# Exploring a minibinder interface on Holliday junction resolvase

On a bacterial Holliday junction resolvase, one face of a helix lies beside a strand, presenting a mix of hydrophobic side chains, polar groups and exposed backbone. A 77-residue minibinder covers this surface with its second and fourth helices. All structures and binding effects here are computed predictions, not measurements.

Target sequence: MKQIFTIQGELPDFNSIIAASKQHWAQYYTFKQQYTNLVWLCARAALKPFQQFPVDFSIHWYCKDKRKDKDNISAGKKFILDGLIAARIIPSDSWRHVGNFEDKFYIDRANPRIVVSMTSQLPTETEETMETQPISET

Starting binder: GLEKAKEMLSQMSEKQIKQFSFGLRTALVNIGIDTSNTVLKTREDIIKFIESLDDEQLKKVAKLIELYYDKIVKKQQ

Folding the sequences together gives this model.
Amino acid sequence: MKQIFTIQGELPDFNSIIAASKQHWAQYYTFKQQYTNLVWLCARAALKPFQQFPVDFSIHWYCKDKRKDKDNISAGKKFILDGLIAARIIPSDSWRHVGNFEDKFYIDRANPRIVVSMTSQLPTETEETMETQPISET
Amino acid sequence: GLEKAKEMLSQMSEKQIKQFSFGLRTALVNIGIDTSNTVLKTREDIIKFIESLDDEQLKKVAKLIELYYDKIVKKQQ
């Protein structure tokens, strides 16, 4: 099963998450909920629950410029996973439910956005596709 | 329907409207509704928007309003 959705604009990068985490815990919680709810709403609009696991992710990040490092940008997938779990598209972010990640980065100053493709597949024959390569793309 | 969606919007606080509107535009992109010439900041903006929708679009957007209302507004009451 393959599903796709788009997040218009940008998600918080790692530095923004760290800055928010230095505030009072209630303010940090509100910050996280704002973006989790945004993803939740997109997911409820466009997606249905997966029935086969794990689900592989291909995330295409269309950035407005090159000022942020790619690993900083891709920290935003935290909100993608949390929103999908809250929307019951996937049951959890455990090894059983979440497969591999692929990240691709592009520049689109006029229309920054994040395109999330999700593919459910049969369990792989190899164990190393699990915790040893959670995020990095080249 | 339209009248139920408007009732749910009327029961949201200004803070809840702001939170809903924050994600609404990007959610609409995912269901193929063009918002390029639409202002979606206030309760009145959202009401005018849903009044302009055809029946198929309204069904989808009214469902989003209901889902948000049930998750966030109803739980806080």

Each trial mutates the parent, meaning the best design so far, and is compared with it.

## Trial 1: L67F

Binder Leu67, on helix 4, rests against target Arg44. What happens with an aromatic ring here?

Prediction: Computed affinity is lower, and Leu67 stays. Phe67 reaches target Trp40 as well as Arg44, but the rigid ring may fit awkwardly between them.

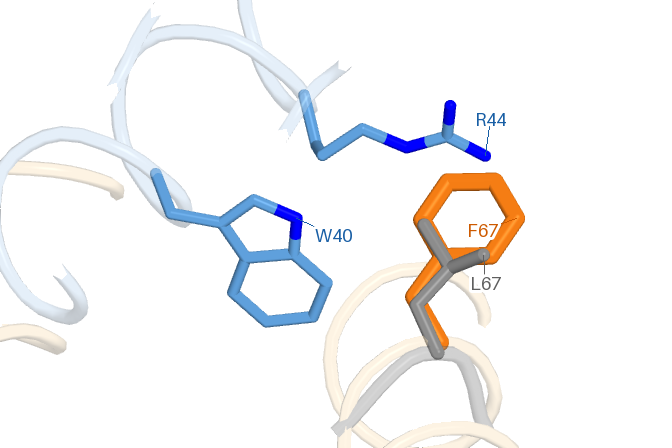
L67F beside target Trp40 and Arg44, with the old side chain gray, the new one orange and target residues blue. In every panel, a dashed line is a polar contact in that particular model; only those that persist from model to model count as bonds in the text.

## Trial 2: F22D

On helix 2, binder Phe22 lies against target Gln34, Tyr35 and Leu38. How does aspartate compare?

Prediction: The variant has lower predicted affinity and is set aside. Asp22 makes no lasting contact, probably because a short, charged side chain cannot replace the ring's broad nonpolar surface.

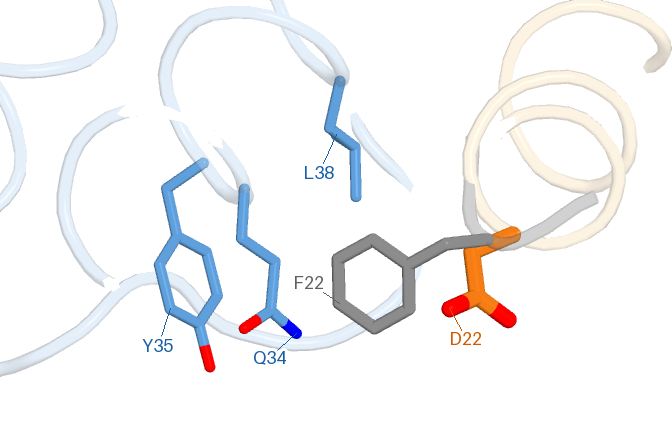
F22D with target Gln34, Tyr35 and Leu38.

## Trial 3: L67G

What if binder Leu67 becomes glycine, removing the side chain that meets target Arg44?

Prediction: Modeled affinity is higher, so L67G joins the parent. Gly67 only grazes target Trp40 and Arg44, while binder Gln19 picks up target Gln34 and binder Leu64 meets target Arg44. The binder may settle differently, though the cause of the gain is uncertain.

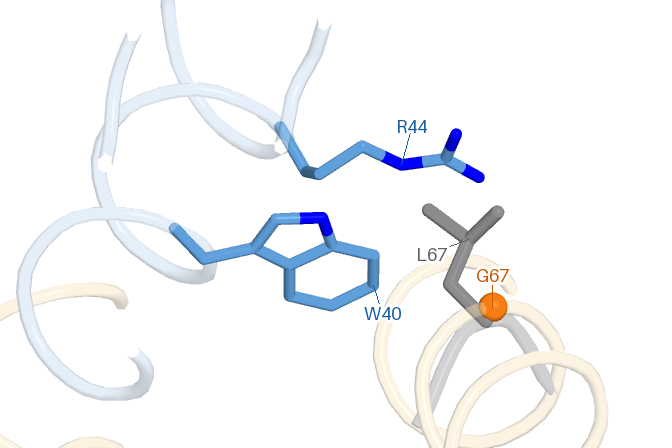
L67G near target Trp40 and Arg44.

## Trial 4: T26S

Binder Thr26, on helix 2, touches target Gln8, Leu38 and Cys42 and hydrogen-bonds to the Gln8 backbone. What does serine, one methyl group smaller, do?

Prediction: Predicted affinity is higher, and T26S is carried forward. Ser26 keeps both interactions with Gln8 but leaves Leu38 and Cys42, and binder Ala27 also loses target Cys42. Removing the methyl may ease crowding while preserving the hydrogen bond.

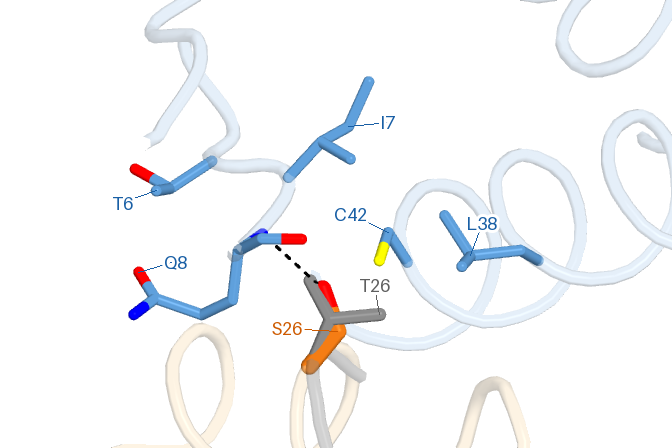
T26S among target Thr6, Ile7, Gln8, Leu38 and Cys42.

## Trial 5: A27E

Next along helix 2, binder Ala27 touches target Leu41. How does glutamate fare there?

Prediction: Expected affinity is far lower, so alanine remains. The variant cannot be placed reliably on the target, leaving its contacts unknown. Forcing a larger, charged group against a nonpolar patch is a plausible cause.

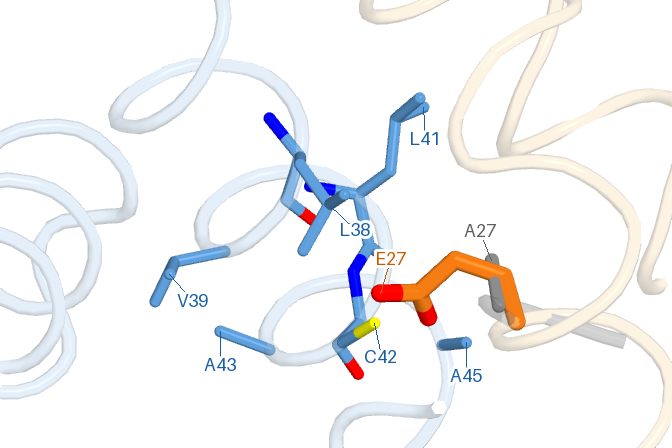
A27E laid onto the parent's pose, near target Leu38, Leu41, Cys42 and Ala45.

## Trial 6: A27M

Methionine is long, flexible and uncharged. What happens when it replaces binder Ala27 against target Leu41?

Prediction: This mutation gives much lower predicted affinity and is dropped. Met27 still touches Leu41, but a hydrogen bond from binder Gln19 to target Asn37 disappears. Size, even without charge, seems to be a problem here.

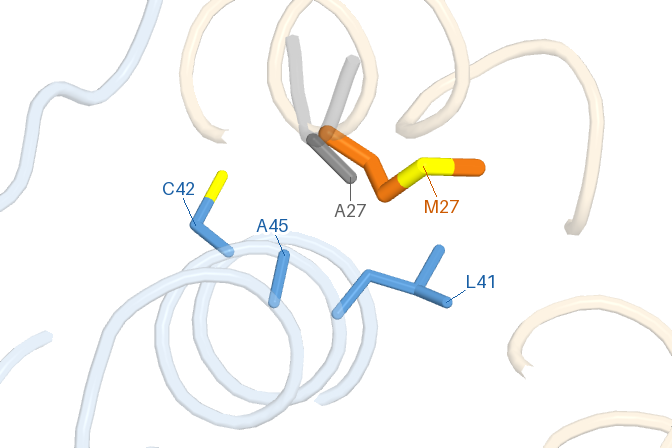
A27M with target Leu41, Cys42 and Ala45.

## Trial 7: Y68W

Binder Tyr68, on helix 4, leans on target Trp40 and Leu41. What changes with tryptophan?

Prediction: Computed affinity is higher, and the parent takes on Y68W. Trp68 keeps both contacts and adds target Asn37, although binder Gln19 loses its hydrogen bond to that residue. The broader ring probably covers the target helix more fully.

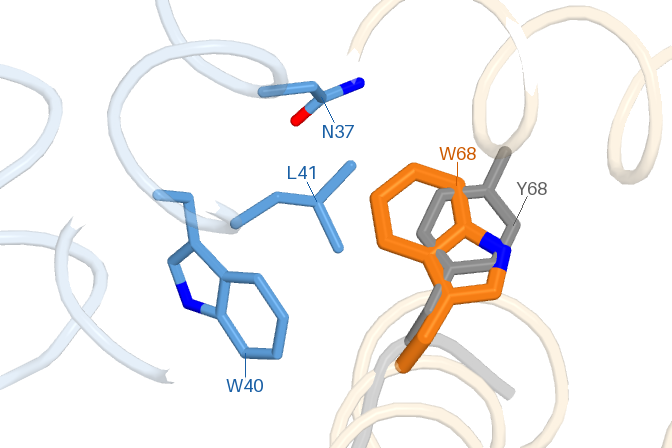
Y68W against target Asn37, Trp40 and Leu41.

## Trial 8: K63R

Binder Lys63, on helix 4, has no consistent partner on the target. Does switching to arginine matter?

Prediction: Predicted affinity is about the same, so lysine stays. Arg63 finds no regular partner either, and the positive charge is conserved, which likely explains the tie.

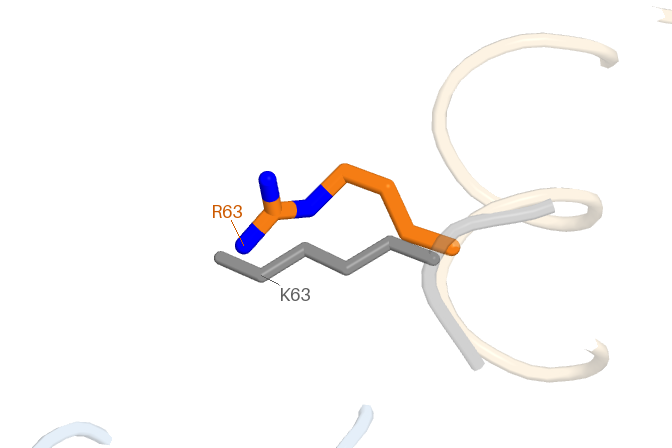
K63R, with no target residue close enough to draw.

## Trial 9: I72F

Binder Ile72, also on helix 4, lacks a stable target contact. What does a larger phenylalanine bring?

Prediction: Modeled affinity comes out lower, and Ile72 is retained. Phe72 reaches target Asn37 and Trp40, but binder Trp68 loses target Leu41. The two rings may compete for space, sacrificing a more useful contact.

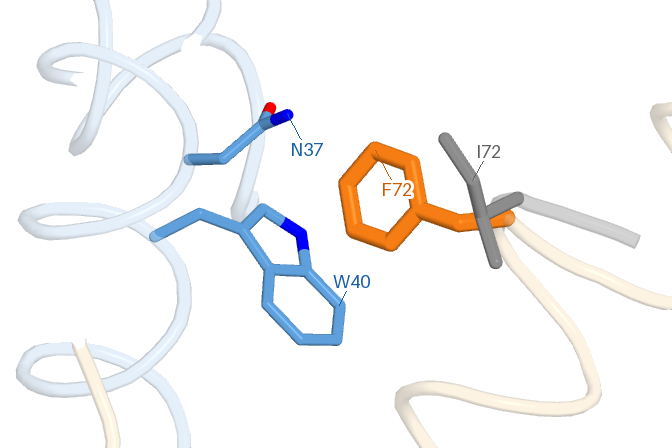
I72F beside target Asn37 and Trp40.

## Trial 10: G23E

Binder Gly23, on helix 2, just brushes target Leu38 and Leu41. What if it becomes glutamate?

Prediction: The result is far lower predicted affinity, and glycine stays. Glu23 meets target Asn37 and Leu38, and binder Ala27 regains target Cys42. However, binder Phe22 loses target Gln34 and Tyr35, and binder Trp68 loses target Asn37. The added side chain appears to disturb how both rings sit.

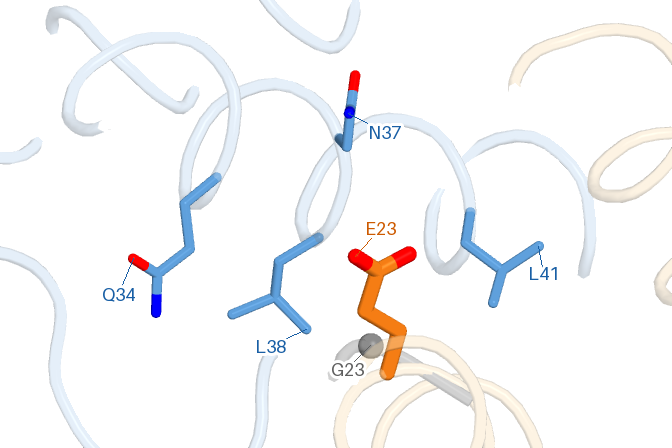
G23E among target Gln34, Asn37, Leu38 and Leu41.

## Trial 11: G67L

Binder Gly67 skims target Trp40 and Arg44. How does the original leucine perform now that the parent carries Ser26 and Trp68?

Prediction: Computed affinity is essentially unchanged, and the parent keeps glycine. Leu67 restores the contact with Arg44. Glycine's earlier advantage may therefore depend on the surrounding sequence, in a way the contacts do not explain.

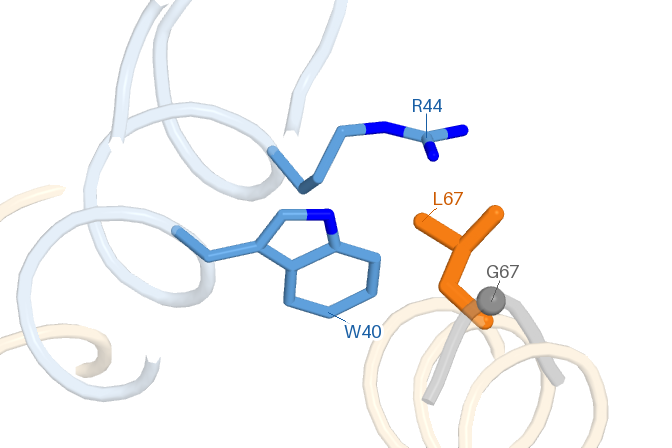
G67L next to target Trp40 and Arg44.

## Trial 12: G23W

Binder Gly23 makes only glancing contact with target Leu38 and Leu41. How does tryptophan suit these nonpolar neighbors?

Prediction: Affinity is predicted to be much lower, leaving the parent as it is. Trp23 touches target Gln34, Asn37 and Leu38, while binder Phe22 loses target Tyr35 and Leu38, and binder Trp68 loses target Trp40. Together with G23E, this suggests that glycine lets the helices approach closely.

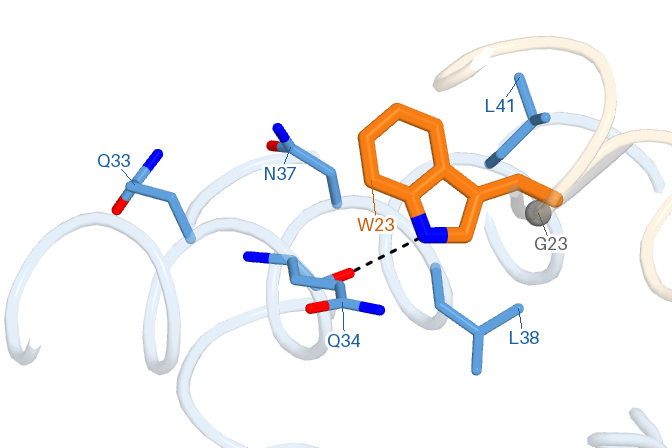
G23W with target Gln33, Gln34, Asn37, Leu38 and Leu41.

## Trial 13: L24V

On helix 2, binder Leu24 lightly touches target Leu41. What is the effect of a shorter valine?

Prediction: Predicted affinity holds about level, and Leu24 remains. Val24 has similarly faint contact with Leu41, suggesting a peripheral position.

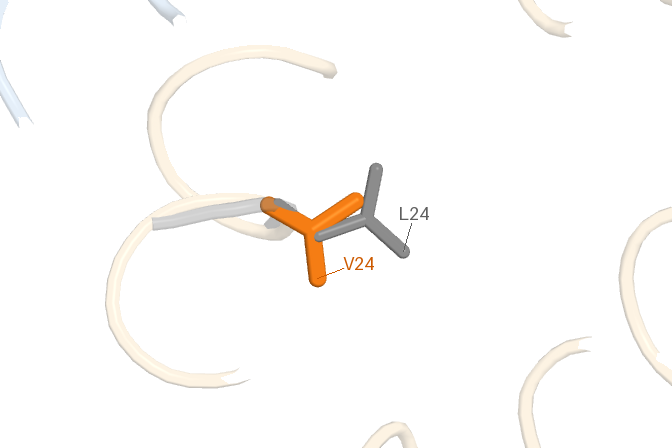
L24V, with no target residue within drawing range.

## Trial 14: F20K

Binder Phe20, on helix 2, sits against target Leu41. What follows from exchanging it for lysine?

Prediction: Modeled affinity is far lower, so the ring stays. Lys20 hardly reaches target Asn37 and Leu41, and binder Trp68 loses Asn37. A backbone hydrogen bond appears between binder Lys63 and target Arg44, but apparently cannot make up for the lost hydrophobic cover.

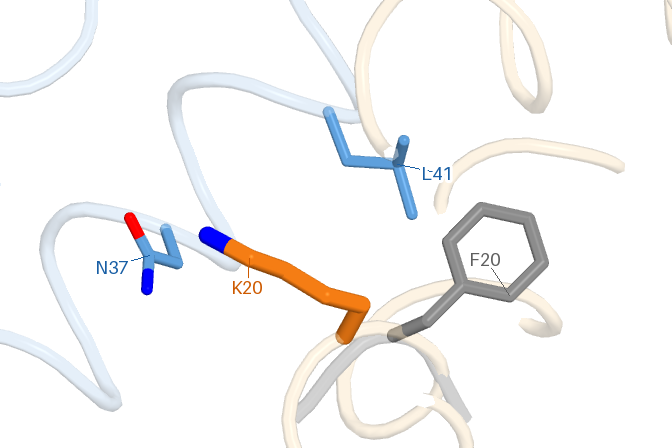
F20K near target Asn37 and Leu41.

## Trial 15: L64F

From helix 4, binder Leu64 contacts target Leu41 and Arg44. How does phenylalanine do in its place?

Prediction: With much lower predicted affinity, this variant is discarded. Phe64 keeps Leu41 but trades Arg44 for target Ala45. Both binder side chains are hydrophobic, so size or shape is the likely difficulty.

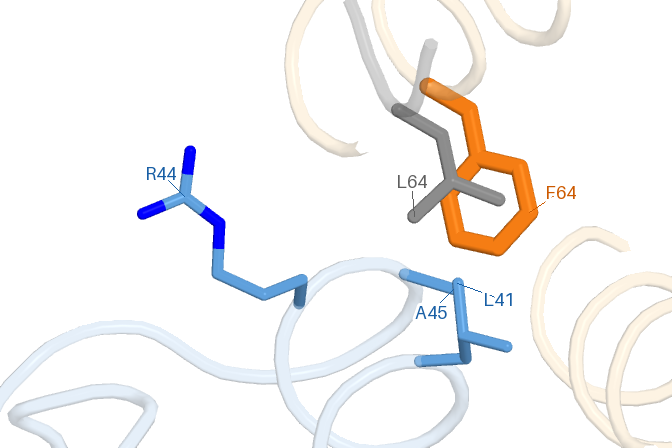
L64F with target Leu41, Arg44 and Ala45.

## Trial 16: A27V

Binder Ala27 meets target Leu41 with just a methyl group. What about a modest step up to valine?

Prediction: Computed affinity is far lower, and alanine is kept. Val27 touches target Leu41 and Cys42, but binder Leu64 loses Leu41. All three replacements point to a space too tight for much more than alanine.

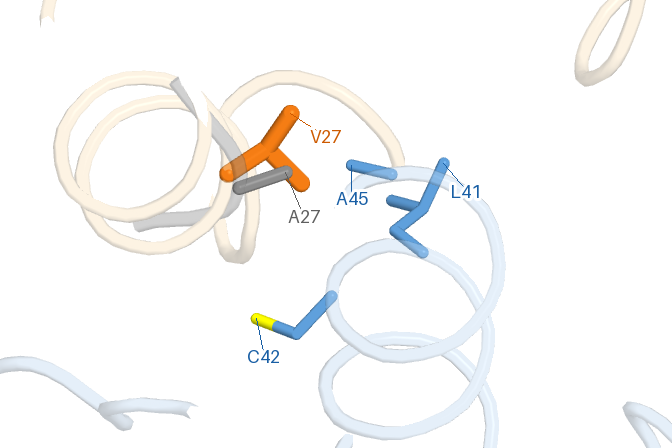
A27V beside target Leu41, Cys42 and Ala45.

## Trial 17: L24F

Binder Leu24 only just reaches target Leu41. Does phenylalanine make a difference?

Prediction: There is little change in predicted affinity, so leucine stays. Phe24 also merely grazes Leu41, and the position seems to tolerate hydrophobic residues of several sizes.

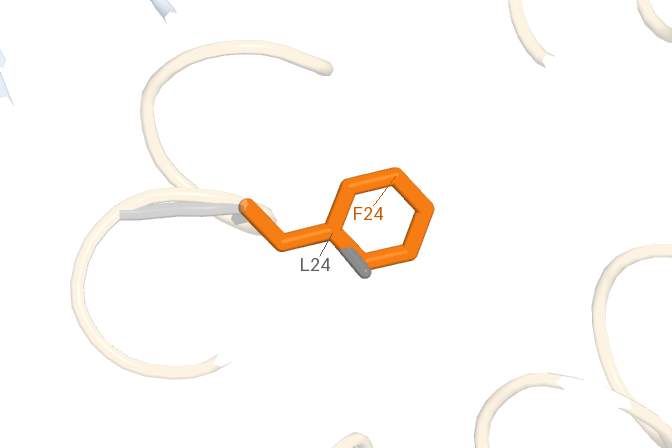
L24F, with no target residue near enough to show.

## The resulting design: T26S/L67G/Y68W

The best design emerges from trial 7. Its predicted affinity is far higher than that of the starting binder, and its interface is modeled with confidence.

Final binder: GLEKAKEMLSQMSEKQIKQFSFGLRSALVNIGIDTSNTVLKTREDIIKFIESLDDEQLKKVAKLIEGWYDKIVKKQQ

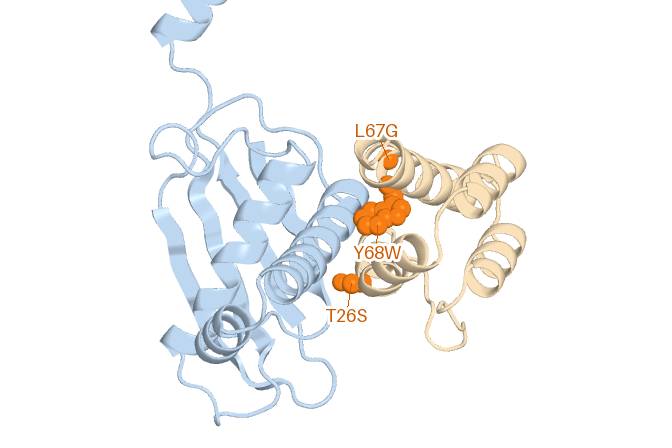
The final complex, with the target pale blue, the binder pale orange and side chains that differ from the start as orange spheres.

## What this target wants from a binder

The predictions favor a closely fitted hydrophobic surface around target Leu41, formed by binder Phe20, Ala27, Leu64 and Trp68. Tryptophan does better than tyrosine at 68, while leucine does much better than phenylalanine at 64. Binder Phe22 extends the cover across target Gln34, Tyr35 and Leu38.

Small residues are favored where helix 2 runs close to the target: glycine at 23, alanine at 27 and serine at 26, which hydrogen-bonds to the backbone of target Gln8. Binder Asn30 hydrogen-bonds to the backbone of target Thr6, and binder Val29, Ile31 and Lys71 add packing, though these four positions are untested. Binder positions 24 and 63 tolerate the substitutions tried, and glycine and leucine perform similarly at 67 in the final sequence.

The models argue against charged replacements for the binder's rings at 20 and 22, added bulk at 23 and 27, and phenylalanine at 64, 67 or 72. A new contact here often comes at the expense of an existing one, so each mutation is best judged together with its neighbors.